# Editing a minibinder against a phage tail assembly protein

We begin with a helical minibinder of 63 residues: MTEEEKREIKEKYGEDVLQVVIDAIRSGVEQEFENEIPELKPEDREKYREIVRRGIAELRAAQ

It sits against a phage tail assembly protein from Enterobacterales, possibly a single domain of it: MQDIYELPEEETIPLSHPISMGKEHREYDEITLREPSLDEVDNFYKERGKEDSLLSGMGLLISLVSGVPRPAVRKLKFRDYKRCEVWLTRFLTWVPPEKGEESGDASEPT

Computed backbone of the complex, before any changes:
Amino acid sequence: MQDIYELPEEETIPLSHPISMGKEHREYDEITLREPSLDEVDNFYKERGKEDSLLSGMGLLISLVSGVPRPAVRKLKFRDYKRCEVWLTRFLTWVPPEKGEESGDASEPT
Amino acid sequence: MTEEEKREIKEKYGEDVLQVVIDAIRSGVEQEFENEIPELKPEDREKYREIVRRGIAELRAAQ
């Protein structure tokens, strides 16, 4: 169970390698991620559900919550991508503690 | 998006800007196009936003 106090509203991730859409475009040496909205998470799952690429959905989410264009996001070193993915996934998988509902699993059927 | 529109974007702003437009249409997420592309002139940004909106509407109509 994750501690909700360890999920800040945003995180700035310094990049091991700067990214950009190309030589004439803005270069990013860090990415600032914010907590996604419900609509942005919904769009993430819709994009991931397209059978073309599992990484396409997370790339979209990173772009939406950071303002970094998707062609630049595609250039992330995989280690930098994983830091973004892990941070965002904490929101996607976070579950508040529940006392009452776990008691239903305590009884064994006979 | 028409082939003429693709060619215009590519000639004027390059393949990377074209890819942003294509990605936004494919995702169905207009917000993706609102990501910062500093070299876009304001009139072109508005024009390409409309291209994205039309492309999304066309994809949804095909469902």

Every complex we discuss is modelled, and every binding outcome is predicted rather than measured.

The binder's second helix lies across target residues M21, R70, P71 and R74. In the loop that follows, binder V29 rests on the target's N43 and L64, and the third helix adds hydrogen bonds and a salt bridge. We compare each mutant with the best design so far, the incumbent. Edited positions always belong to the binder.

## Mutant 1

We change V to M at position 29 and E to D at position 32. The valine touches target N43 and L64, while the glutamate, in helix 3, touches target L60 and pairs with R70.

This is a weaker predicted hit than the incumbent, and no reliable binding arrangement emerges. Methionine may be too long, or aspartate too short to reach the arginine.

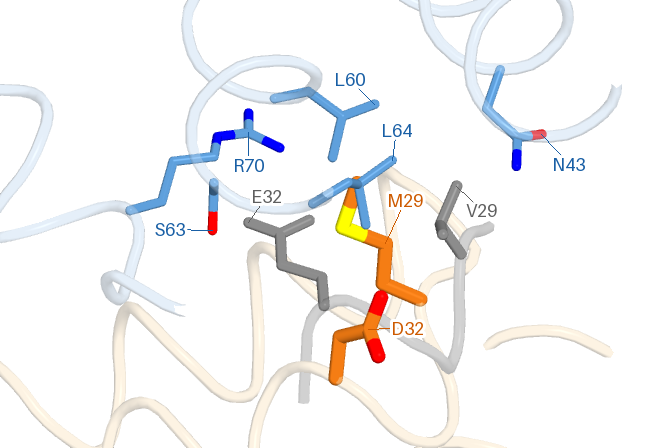
V to M at 29 and E to D at 32 on the earlier pose, with old side chains gray, new ones orange, and target N43, L60, L64 and R70 blue. In every panel, a dashed line is a polar contact in that particular model; the description keeps to bonds found in a majority of the models.

## Mutant 2

In helix 2, we change Q to L at position 19 and S to I at position 27. The old residues touch target P71 and L60, respectively.

Predicted binding is preserved, and the incumbent stays. The binder shifts: L19 meets target R70 and P71, and I27 meets target L64. But binder D23 loses its salt bridge to target R74, and binder R26 approaches the target's similarly charged R70. Hydrophobic gains may be cancelling electrostatic losses.

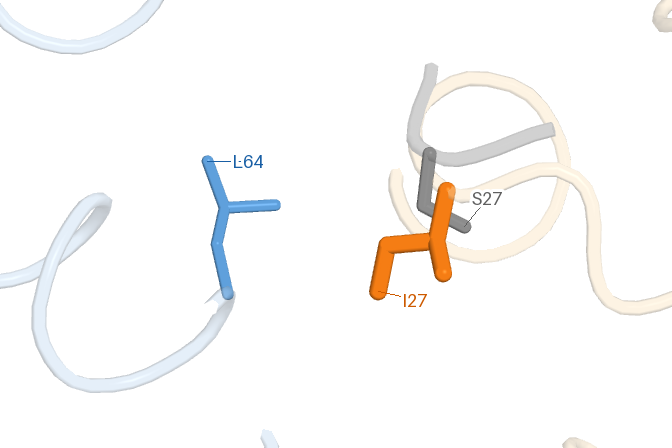
S to I at 27 beside target L64, with the old binder laid onto the new pose.

## Mutant 3

Now take V to N at position 29, the loop residue lying against target N43 and L64.

Relative to the incumbent, this makes a poorer predicted binder, with no dependable placement. Asparagine is similar in size but polar, so the target's leucine probably prefers a hydrophobic neighbor.

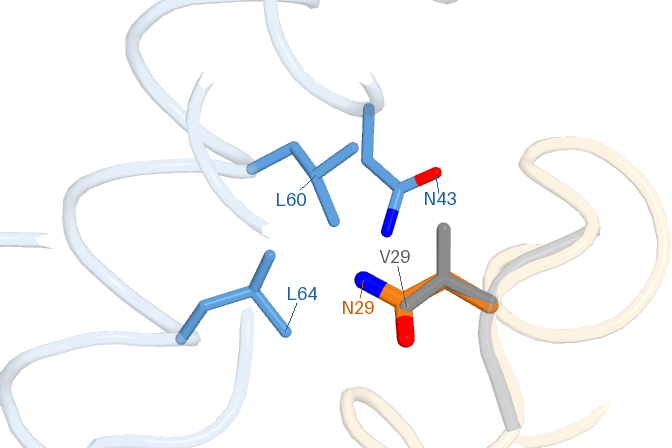
V to N at 29 on the earlier pose, near target N43, L60 and L64.

## Mutant 4

We change D to W at position 23 and Q to K at position 31. The aspartate lies against target R70 and pairs with R74. The glutamine, in helix 3, hydrogen-bonds to target E40 and the backbone of L64.

The binder is expected to bind less tightly, and its position becomes uncertain. Losing either residue's polar contacts could be responsible.

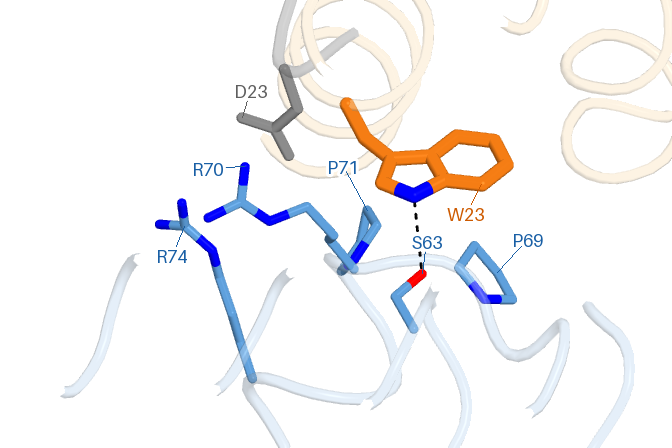
D to W at 23 near target R70, P71 and R74.

## Mutant 5

Next is E to A at position 50, in helix 4, where the glutamate has no lasting contact with the target.

This is a stronger predicted hit and becomes the incumbent, so we carry A50 forward. The alanine makes no steady contact either. It may favor the helix, but the contacts don't explain the gain.

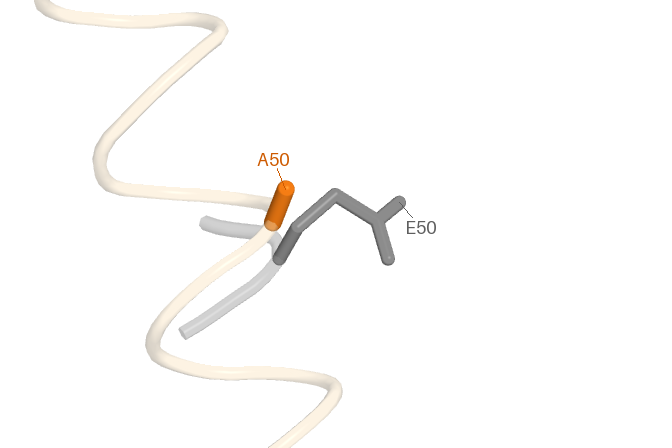
E to A at 50, with no target residue close enough to draw.

## Mutant 6

We change V to I at position 29 and N to E at position 35. The valine touches target N43 and L64. The asparagine, in helix 3, hydrogen-bonds to target S63 and V68 and rests on G67.

Modelled binding is preserved, and we keep the incumbent. I29 touches target N43 and L60, E35 only grazes target G67, and binder Y13 gains a backbone hydrogen bond with target H25. Isoleucine plausibly substitutes for valine because both are branched and hydrophobic, though the edits could offset each other.

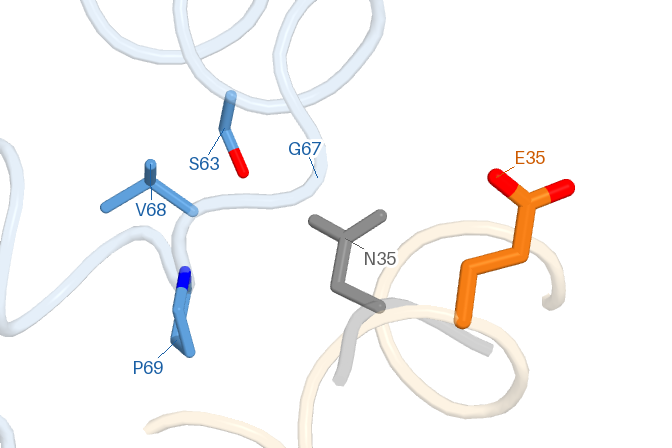
N to E at 35 near target S63, G67, V68 and P69.

## Mutant 7

We change D to Y at position 23 and R to W at position 26, both in helix 2. The aspartate engages target R70 and R74, and the arginine has a backbone hydrogen bond with target K50.

Relative to the incumbent, we get a far poorer predicted binder, without a trustworthy pose. Tyrosine cannot replace a salt bridge, and the rings may crowd the interface.

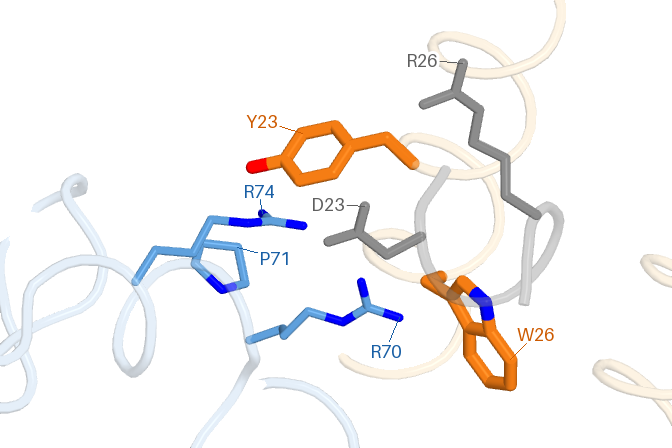
D to Y at 23 and R to W at 26 on the earlier pose, with target R70, P71 and R74.

## Mutant 8

In helix 1, we change E to A at position 4, which has no regular partner on the target.

The binder is expected to bind just as tightly, and the edit isn't kept. Alanine finds no partner either, suggesting that this position matters little to binding.

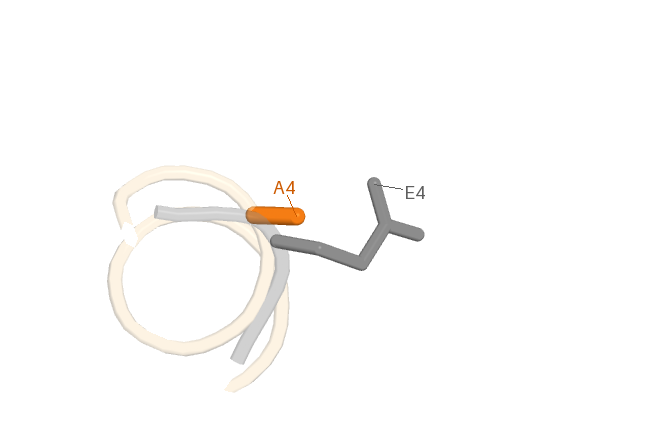
E to A at 4, with no target residue within drawing range.

## Mutant 9

We change D to Q at position 23 and N to L at position 35. Their target partners are R70 and R74 for the aspartate, and S63, G67 and V68 for the asparagine.

This is a much weaker predicted hit, and the model settles on no clear arrangement. Glutamine lacks the negative charge and leucine's side chain cannot hydrogen-bond, so both may contribute.

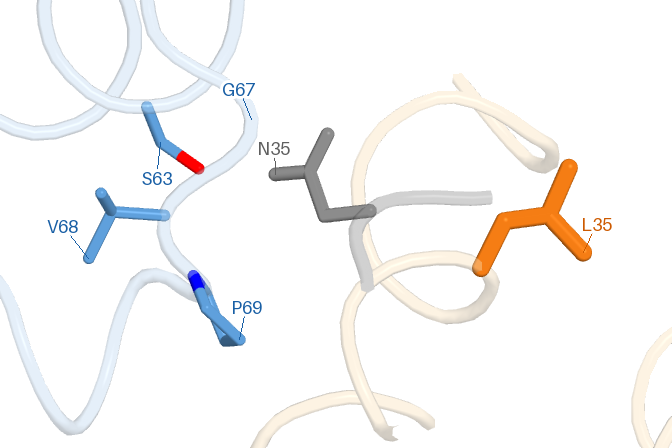
N to L at 35 on the earlier pose, near target S63, G67, V68 and P69.

## Mutant 10

We change Q to Y at position 19 and V to W at position 20. Both helix 2 residues touch target P71, and the valine also touches target M21.

Predicted binding is impaired, leaving no reliable contacts to inspect. This patch is hydrophobic, but it may lack room for both aromatic rings.

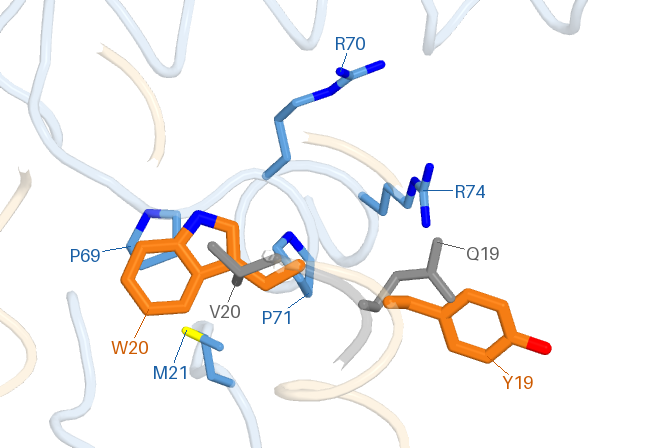
Q to Y at 19 and V to W at 20 near target M21, P69 and P71.

## Mutant 11

We change D to E at position 16 and V to A at position 29. The aspartate, in helix 2, touches target M21 and P71 and pairs with K75. The valine covers target N43 and L64.

Against the incumbent, this makes a poorer predicted binder whose placement is unclear. Glutamate keeps the charge but may misposition it, while alanine may leave a gap.

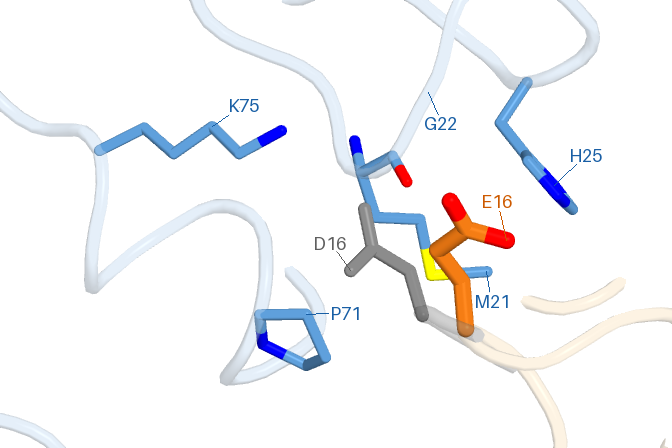
D to E at 16 near target M21, P71 and K75.

## Mutant 12

We change V to N at position 29 and N to V at position 35. The valine sits on target N43 and L64, and the asparagine bonds to target S63 and V68.

The binder is expected to bind less tightly, with no convincing pose. Asparagine at 29 was unfavorable alone, so we can't say whether the second edit adds harm.

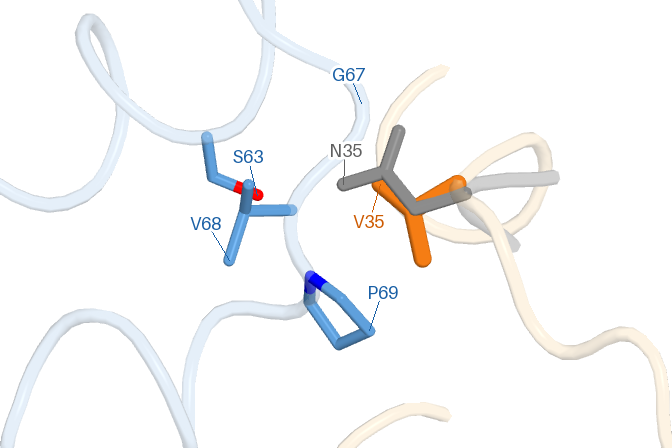
N to V at 35 near target S63, G67, V68 and P69.

## Mutant 13

Now consider Y to D at position 13. This helix 1 tyrosine has no persistent target contact in the incumbent.

The mutant is a far weaker predicted hit and can't be placed reliably. Contacts don't explain that. Perhaps the ring supports the binder's own fold in a way a small, charged residue cannot.

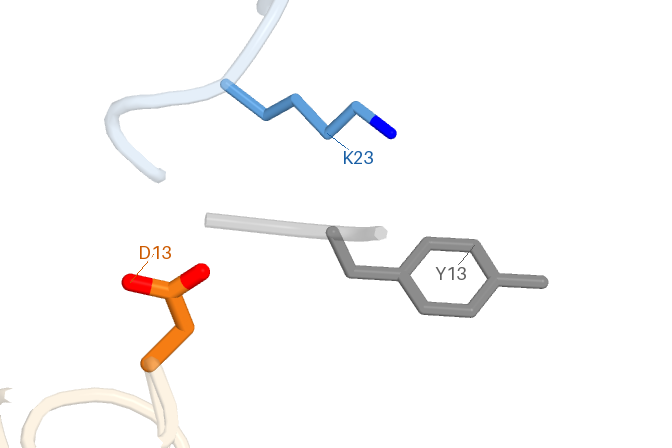
Y to D at 13 on the earlier pose, near target K23.

## Mutant 14

Here is D to W at position 23 by itself, replacing the partner of target R70 and R74.

Computed binding is severely impaired, and the pose is unresolved. This time we can assign the loss to position 23. Alongside the tyrosine and glutamine mutants, it suggests that these arginines want a compact negative charge.

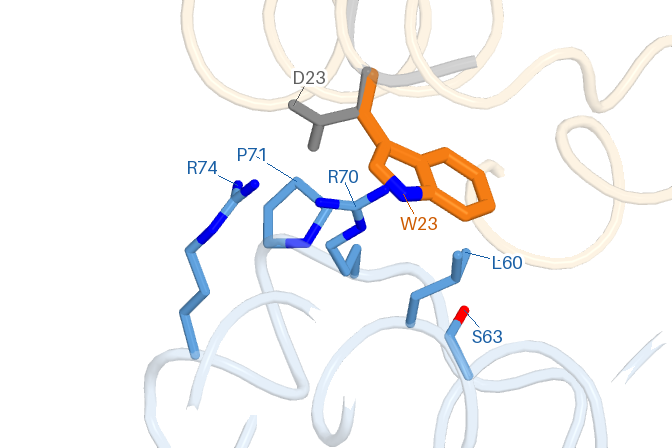
D to W at 23 on the earlier pose, near target R70, P71 and R74.

## Mutant 15

We change R to Y at position 26 and Q to R at position 31. The old arginine has its backbone hydrogen bond with target K50, and the glutamine bonds to target E40 and L64.

Relative to the incumbent, this is a far poorer predicted binder, with no secure placement. You might expect a positive residue to suit target E40, yet mutants with lysine or arginine at 31 both lose. Glutamine's geometry may matter more, although neither substitution is tested alone.

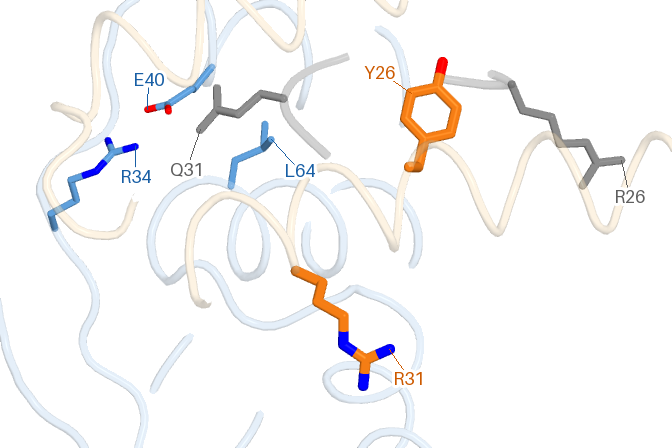
R to Y at 26 and Q to R at 31 on the earlier pose, with target R34, E40 and L64.

## Mutant 16

We change V to G at position 29, opposite target N43 and L64.

The binder is expected to bind far less tightly, and no firm pose appears. Glycine removes the side chain and frees the backbone, probably costing both packing and loop shape.

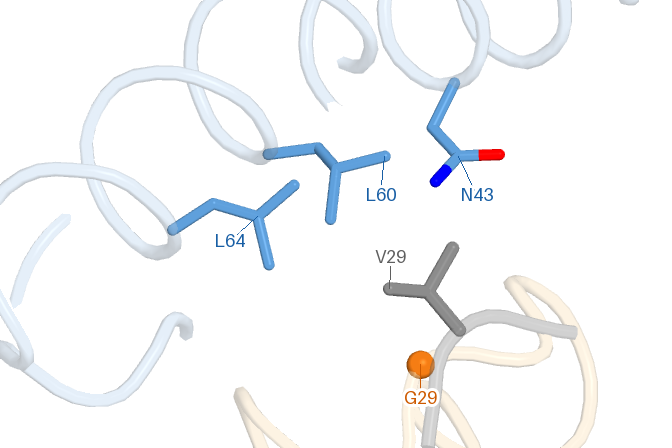
V to G at 29 on the earlier pose, near target N43, L60 and L64.

## Mutant 17

In helix 3, we change I to V at position 37 and P to N at position 38. Neither residue consistently touches the target in the incumbent.

This is a far stronger predicted hit, and both edits join A50 in the new incumbent. The new residues make no steady contact either. Elsewhere, binder D23 gains a backbone hydrogen bond with target R70, and binder E36 meets target P69. Binder N35 gives up a hydrogen bond to target S63 and its contact with G67. Removing proline may let the helix settle differently, but we can't separate the edits.

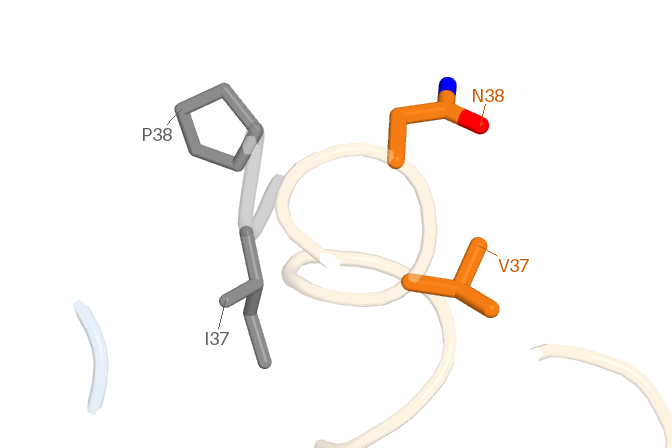
I to V at 37 and P to N at 38, with the old binder on the new pose and no target residue near enough to draw.

## Mutant 18

We change E to F at position 36 and K to R at position 47. The glutamate, in helix 3, rests on target P69. The lysine, in helix 4, has no steady target partner.

Predicted binding is improved, and we keep both edits. F36 spans target M21 and P69, while R47 stays off the interface. Binder Q31 also picks up packing with target E40 and hydrogen bonds to E40 and the L64 backbone. Phenylalanine plausibly suits methionine and proline better than a charged residue does, though its effect isn't isolated.

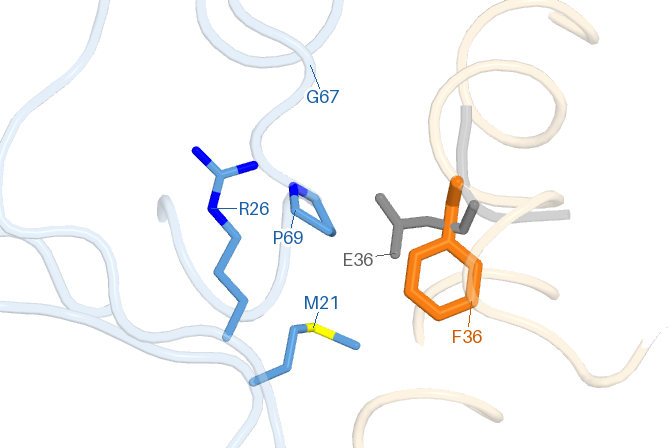
E to F at 36 near target M21, R26, G67 and P69.

## What this target wants

The best design overall is this one: MTEEEKREIKEKYGEDVLQVVIDAIRSGVEQEFENFVNELKPEDRERYRAIVRRGIAELRAAQ

It carries F36, V37, N38, R47 and A50, has a confidently modelled interface, and is predicted to bind far better than the start.

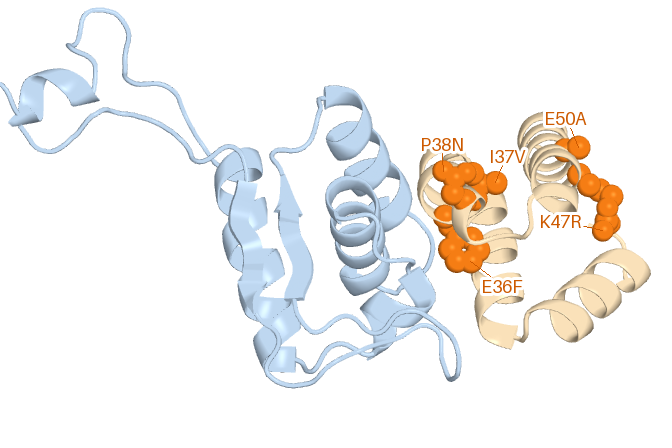
The final complex, with the target pale blue, the binder pale orange, and side chains that differ from the start as orange spheres.

The predictions favor acidic binder residues facing the target's basic ones: D23 with target R74, E32 with target R70, and D16 with target K75. The evidence is strongest at 23. At 29, they favor a branched hydrophobic residue, valine or perhaps isoleucine. The best design also keeps glutamine at 31 for hydrogen bonding, and covers target M21, P69 and P71 with a compact V20 and an aromatic F36. Binder R26 and N35 add hydrogen bonds involving backbone atoms, though 35 seems to allow some change.

They argue against losing the charge at 23, putting polar or tiny residues at 29, and replacing Y13 with aspartate. Less certainly, they disfavor positive residues at 31 and paired large rings at 19 and 20. Finally, look beyond the direct contacts: the largest predicted gain comes from editing 37 and 38 together, where neither residue holds steadily onto the target.